The target is the SH2 domain of human Tensin-4: WFKPNITREQAIELLRKEEPGAFVIRDSSSYRGSFGLALKVQEVPASAQSRPGEDSNDLIRHFLIESSAKGVHLKGADEEPYFGSLSAFVCQHSIMALALPCKLTIPQ

The starting binder is a nanobody, numbered sequentially along its chain: EVQLVESGGGLVKPGGSLRLSCAASGFTISDYTMAWFRQAPGKEREFVSAINFLGFTKYADSVKGRFTISRDNAKNSLYLQMNSLRAEDTAVYYCARSDWDELLRDDREYAYWGQGTLVTVSS

In silico complex, binder last:
């Protein structure tokens, strides 16, 4: 699930045909110590789906994960815990969605 | 090409109101987290407010209850309604778009910026 060198667009293409819960984590090329999580969701709220022509891309959402002295954290989600590693972040979010719109499906 | 163009700035007396607009082109505004930042003379750029693709909002503590972020998807435009303006609200106000869905406060998380519109609150 860790593909540090791919772009946002490449992450979308990898997840286009995947099932909900499929994800990939990449480096953020603009921000040292941060990561981009791309996540396939089953459905966005109807208020967010008012635009035609973006069906499959609307189902792929993008989240910023920060790594700092406090640990790994979903940035902007004050209620989320800090994790000791990306692996711990992924493991916990595969058990409970927490602030994510759905659980992560760990690939076999 | 992604473009953001702010408007609606001006001179207003303390206690007054202004509405800022940001016209977006090259993308669909409702698909992204959009934000307002401001920069007063001699100060760092600071977070004002953000709205995400689901319509959830976040505000800086200094503007809560006075400012309201909103969008009009048909006009592909972002708005900031500013009420009960104070002298400390004087700044250049910027519209910004993030690549990330979170309601982010850090200006480093925003890749696209408008040119800014000046708001002056003075008696």
């Amino acid at each position: 699930w860790f593909k540090p060198n791919i772009t946002r667009e490449q992450a979308i293409e990898l997840l286009r045909k995947e099932e909900p819960g499929a994800f990939v984590i990449r480096d953020s090329s603009s921000y040292r110590g941060s990561f981009g999580l791309a996540l396939k969701v089953q459905e966005v709220p109807a208020s967010a789906q008012s635009r035609p022509g973006e069906d499959s891309n609307d189902l792929i959402r993008h989240f910023l994960i920060e790594s700092s002295a406090k640990g790994v954290h979903l940035k902007g989600a004050d209620e989320e815990p800090y994790f000791g590693s990306l692996s711990a972040f992924v493991c916990q979010h595969s058990i409970m969605a927490l602030a994510l719109p759905c659980k992560l499906t760990i690939p076999q | 090409e992604v473009q953001l163009v702010e408007s609606g700035g001006g001179l207003v007396k303390p206690g007054g109101s202004l509405r800022l607009s940001c016209a977006a082109s090259g993308f669909t505004i409702s698909d992204y987290t959009m934000a307002w930042f401001r920069q007063a003379p001699g100060k760092e750029r600071e977070f004002v407010s953000a709205i995400n693709f689901l319509g959830f909002t976040k505000y800086a503590d200094s503007v809560k209850g006075r400012f309201t972020i909103s969008r009009d998807n048909a006009k592909n435009s972002l708005y900031l309604q500013m009420n009960s303006l104070r002298a400390e609200d004087t700044a250049v106000y910027y519209c910004a778009r993030s690549d990330w869905d979170e309601l982010l406060r850090d200006d480093r998380e925003y890749a696209y910026w408008g040119q800014g519109t000046l708001v002056t609150v003075s008696s």

All structures and binding effects described here are computed predictions, not experimental findings.

Once W100D is in the sequence, predicted affinity is lower than that of the starting binder. In CDR3, W100 lies against target G36, H62, F63 and L64, whereas the aspartate variant cannot be placed reliably. A small, charged side chain is probably a poor substitute for a broad ring on this largely nonpolar surface.

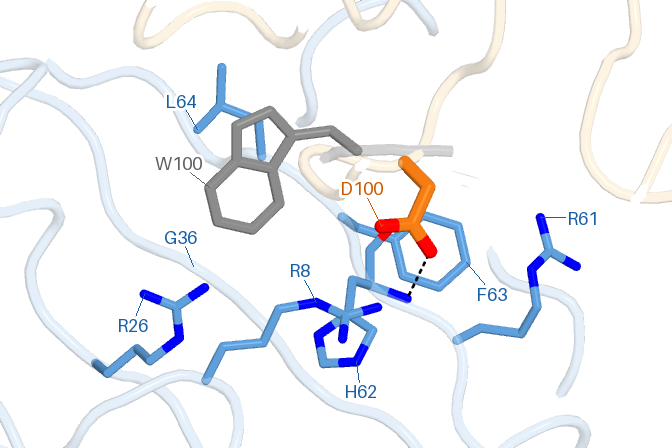
W100D is shown with the old side chain in gray, the new one in orange, and target residues including H62, F63 and L64 in blue. Dashes in these pictures mark polar contacts in a single prediction; only those that persist from model to model count as bonds in the text.

The S30G+E109L variant is predicted to be a better binder than the start and becomes the running best. In CDR1, S30 only grazes target R51, and glycine makes no lasting contact. In CDR3, L109 gives up the glutamate's salt bridge to target K75 but retains its packing against target Y31, L64 and K75, while binder R108 no longer sits near the like-charged K75. Leucine may suit this partly nonpolar patch, although neither mutation can be credited separately.

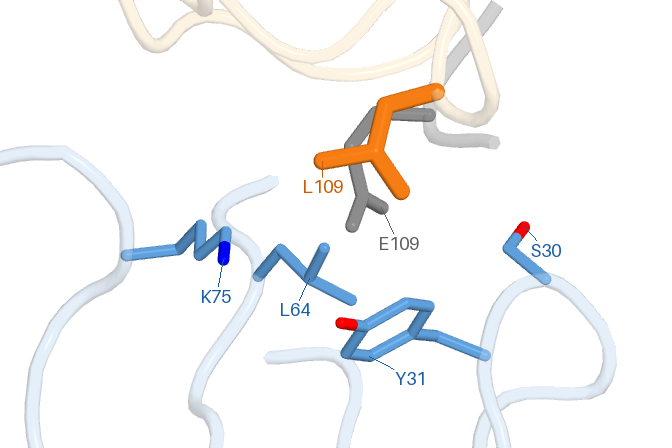
E109L is shown with target S30, Y31, L64 and K75.

The complex formed with the binder bearing D99Y is likely looser than with the running best. This CDR3 position keeps its backbone hydrogen bond to target R8 and now also rests against it, but neighboring W100 loses its packing with target S28 and its hydrogen bond to target S30. Accommodating the tyrosine may shift the tryptophan.

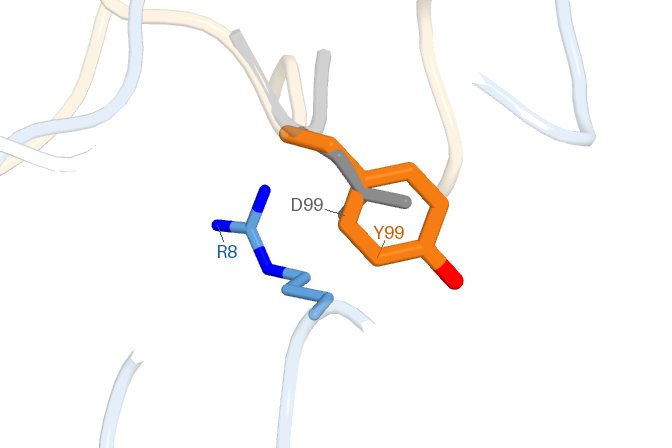
D99Y is shown with target R8.

When introduced into the running best, F53N is predicted to impair binding severely. The CDR2 phenylalanine lies against target R61, and with asparagine no dependable binding arrangement emerges. An aromatic face can pair favorably with arginine, which a small amide presumably cannot reproduce.

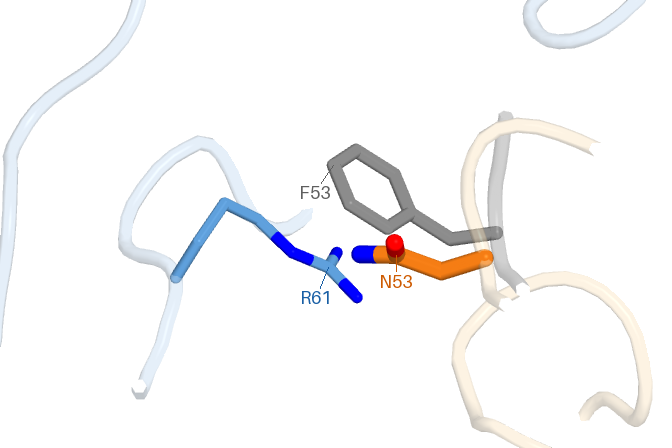
F53N is shown with target R61, with the variant laid onto the earlier design's pose.

With W100Q in the sequence, affinity is expected to be far lower. In the running best, W100 touches target S28, G36, H62, F63 and L64 and hydrogen bonds to target S30. The glutamine variant has no well-defined placement, suggesting that hydrogen-bonding ability without the large ring is insufficient.

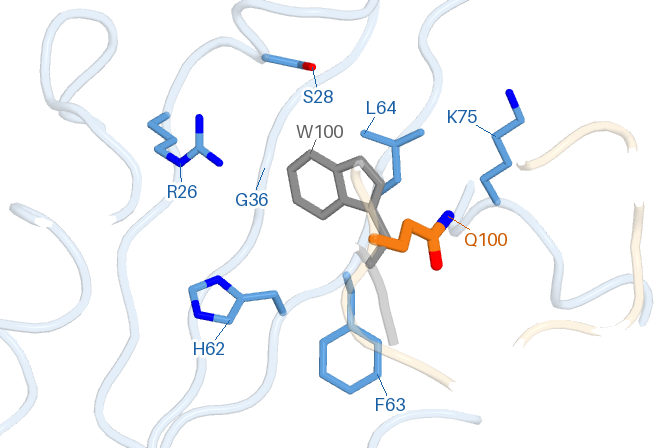
W100Q is shown with target S28, G36, H62, F63 and L64.

The G30A+F53N variant looks, in the predictions, like a far worse binder than the running best. Binder G30 has no stable contact to lose, whereas replacing F53 again removes the ring from target R61, and the binding geometry becomes uncertain. F53N alone is enough to account for this outcome, and alanine offers no evident rescue.

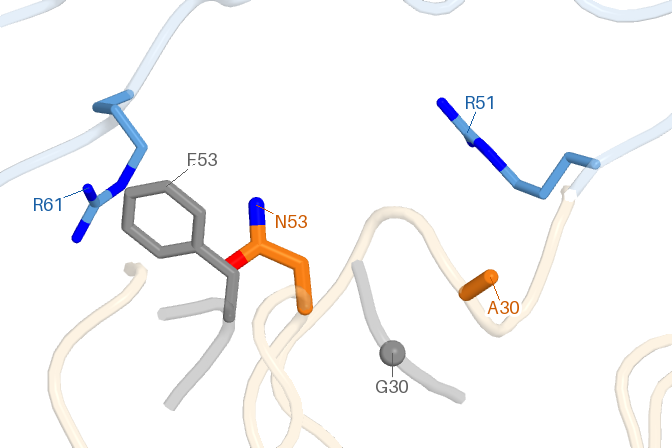
G30A+F53N is shown with target R51 and R61.

The complex bearing D101N+L104W is likely much looser than with the running best. In CDR3, D101 forms a salt bridge with target R61, hydrogen bonds to the backbone of target H62 and packs along target R61 to F63, while L104 leans on target K75. The variant cannot be positioned with confidence. Loss of the negative charge, crowding by tryptophan, or both may be responsible.

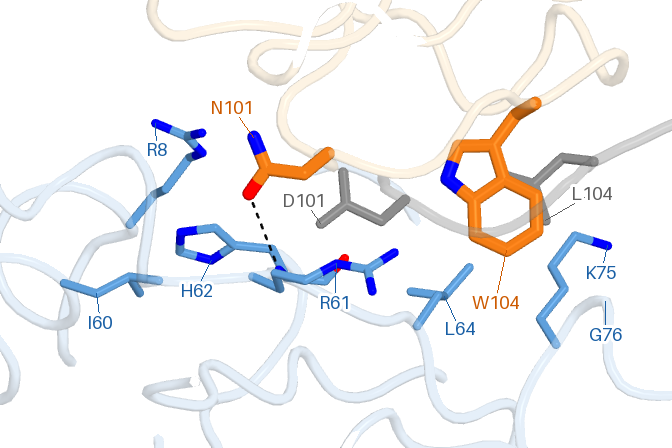
D101N+L104W is shown with target R61, H62, K75 and G76.

Introducing W100F greatly weakens modelled binding. Phenylalanine preserves aromatic character, but it is smaller than tryptophan and lacks the ring NH that can hydrogen bond to target S30, and no reliable complex results. Together with the aspartate and glutamine designs, this suggests that the surface around target H62 to L64 calls for the whole indole.

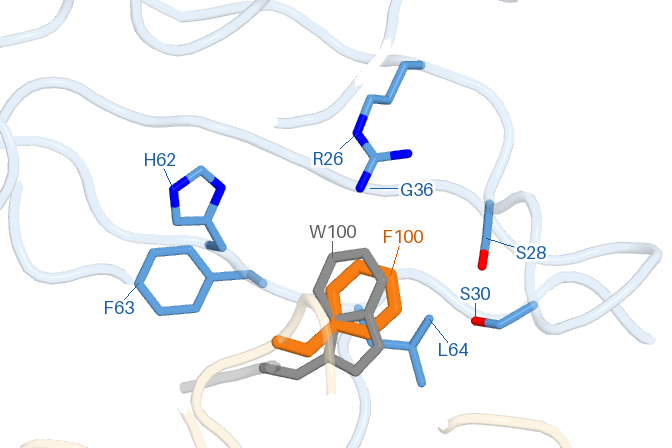
W100F is shown with target S28, S30, H62, F63 and L64.

Once R108Y is in the sequence, predicted affinity is higher, and this design becomes the running best. The CDR3 arginine has no persistent target contact, whereas tyrosine rests against target Y31, and binder D106 gains a salt bridge to target K75. The benefit may owe more to removing a positive charge near that lysine than to adding the ring.

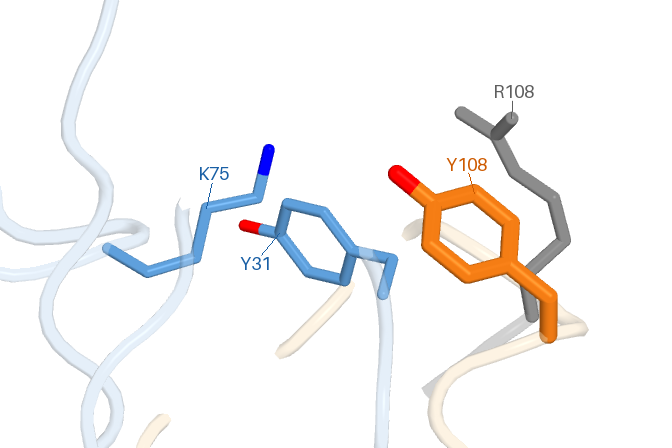
R108Y is shown with target Y31 and K75.

The D101W+E102L variant is predicted to be a far worse binder than the running best. It removes adjacent CDR3 acids: D101, which pairs with target R61, and E102, which lies against target F63 and L64 and hydrogen bonds to the L64 backbone. No trustworthy placement remains. Bulky nonpolar groups probably fit these polar partners poorly, although the two effects cannot be separated.

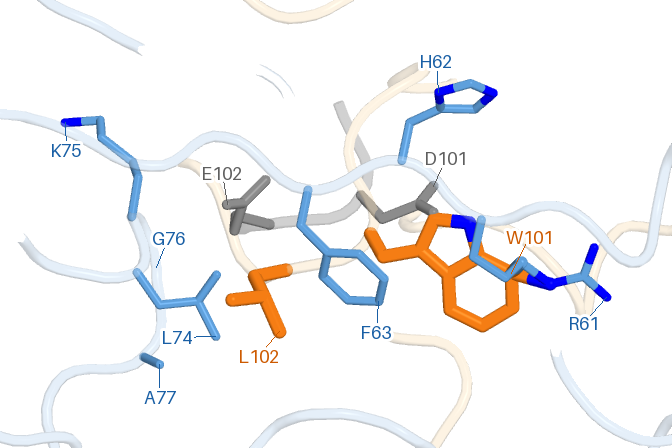
D101W+E102L is shown with target R61, H62, F63 and K75.

The complex formed with the binder bearing E102N is likely much tighter, making this design the running best. Asparagine preserves the glutamate's contacts with target F63 and L64, and also touches target K75 and hydrogen bonds to its backbone. Unlike a carboxylate, an amide can both donate and accept hydrogen bonds, which plausibly lets it link these backbone segments. Elsewhere, binder T28 now meets target R51, and binder F53 reaches target F63 and P101.

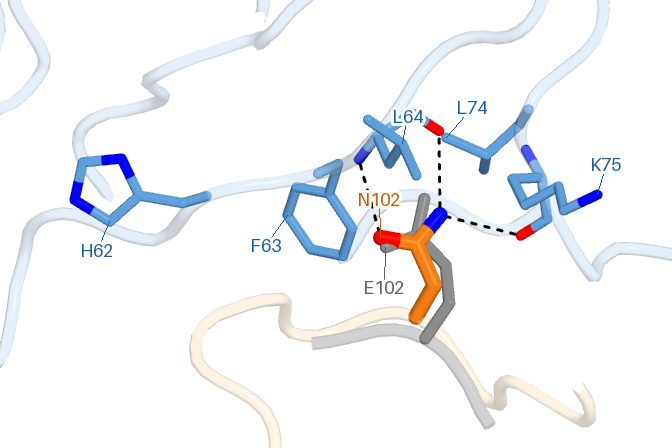
E102N is shown with target F63, L64, L74 and K75.

When introduced into this binder, D31H+L103S impairs predicted binding. In CDR1, histidine replaces a like-charge approach to target D58 with a hydrogen bond and also bonds to the backbone of target A48, but the salt bridge to target R51 disappears. In CDR3, serine loses the leucine's glancing contact with target G76. Some packing appears elsewhere, while the contacts just gained by T28 and F53 are lost. These mixed changes do not identify which mutation is responsible.

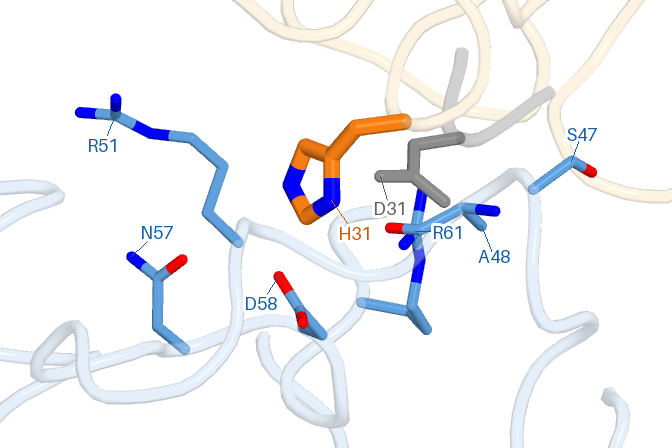
D31H is shown with target A48, R51, D58 and R61.

With F53M+D101E in the sequence, computed affinity is far lower. Methionine still meets target R61 and P101 but not F63. Glutamate keeps the backbone-to-backbone bond with target H62, yet loses the side-chain bond to that backbone and the salt bridge to R61. Binder D31 also parts from target R51. The longer acid may misplace its charge, although the methionine could share the blame.

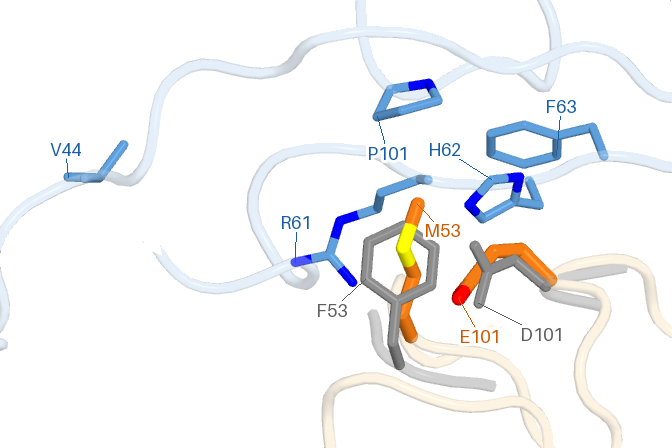
F53M+D101E is shown with target R61, H62, F63 and P101.

The Y108E variant looks, as modelled, like neither a better nor a worse binder than the running best, which keeps its tyrosine. Glutamate still lies against target Y31, while binder T28 and D31 lose target R51 and binder W100 loses target S28 at no evident cost. An aromatic ring therefore seems unnecessary at position 108.

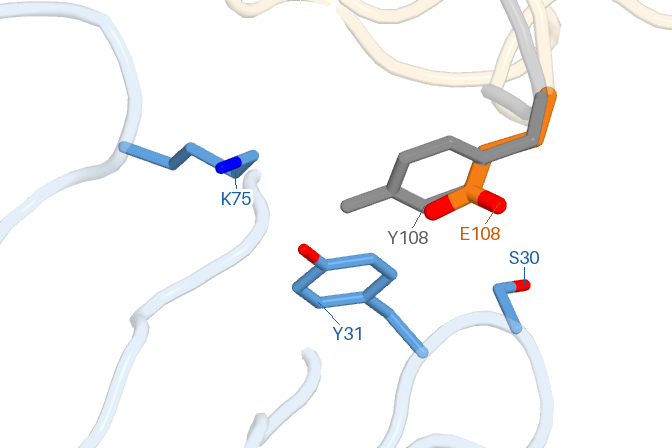
Y108E is shown with target S30, Y31 and K75.

The complex bearing F53S is likely looser than with the running best. Serine hydrogen bonds to target R61 but gives up the ring's packing against target R61, F63 and P101. Binder L54 now touches P101, while binder D31 loses its bonds to target R51 and R61. The new polar contact apparently cannot compensate for the missing nonpolar surface.

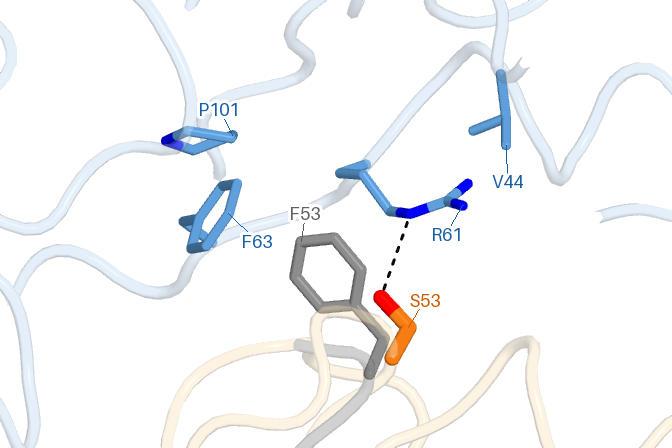
F53S is shown with target V44, R61, F63 and P101.

Introducing F53E is predicted to impair binding. Glutamate rests against target R61 without forming a salt bridge and no longer reaches target F63 or P101; contacts with target R51 and S28 also lapse. This again points to a preference for the ring, although the contacts do not explain why serine and glutamate cost less than asparagine.

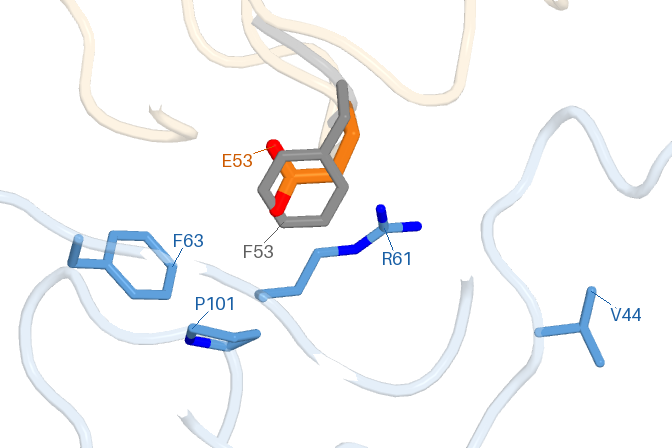
F53E is shown with target V44, R61, F63 and P101.

Once Y108I is in the sequence, predicted affinity is essentially unchanged, and the running best stands. Isoleucine loses the contact with target Y31, binder W100 gains packing against target S30, and binder D31 loses its salt bridge to target R51. Since tyrosine, glutamate and isoleucine fare alike, the absence of arginine is probably what matters here.

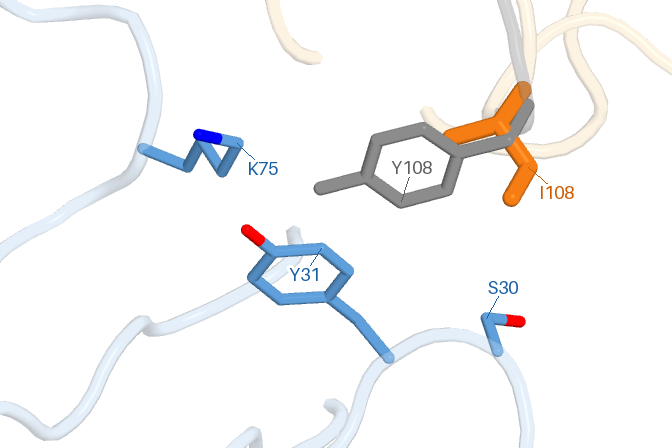
Y108I is shown with target S30, Y31 and K75.

The best design overall carries S30G+E102N+R108Y+E109L and is predicted to bind far better than the start, with a confidently modelled interface: EVQLVESGGGLVKPGGSLRLSCAASGFTIGDYTMAWFRQAPGKEREFVSAINFLGFTKYADSVKGRFTISRDNAKNSLYLQMNSLRAEDTAVYYCARSDWDNLLRDDYLYAYWGQGTLVTVSS

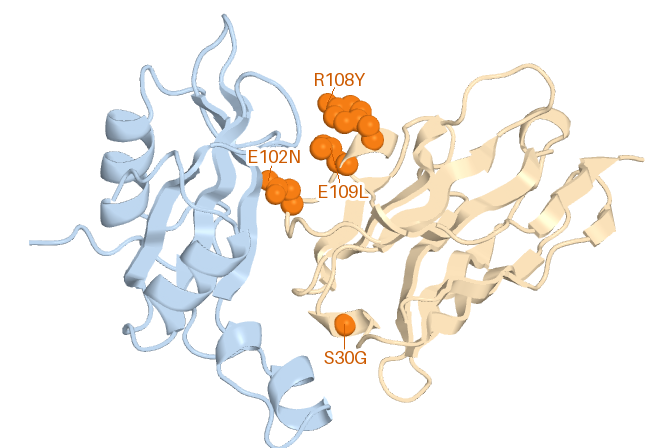
The whole complex is shown with the target in pale blue, the binder in pale orange, and side chains that differ from the start as orange spheres.

The predictions favor a binder whose CDR3 runs along the target strand from R61 to L64. They prefer tryptophan at position 100 to cover that strand and bond to target S30, and asparagine at 102 to bridge the backbones of target L64 and K75. Aspartate at 101 appears well suited to target R61 and the H62 backbone, although it is only ever changed alongside another residue. In CDR2, phenylalanine is preferred at position 53, against target R61, F63 and P101.

Around this core, leucine at 109 is favored together with glycine at 30, and position 108 accepts aromatic, acidic or aliphatic side chains. The predictions argue against arginine at 108, tyrosine at 99, smaller residues at 100 and polar replacements at 53, and they suggest caution in changing either the charge or the length of D101.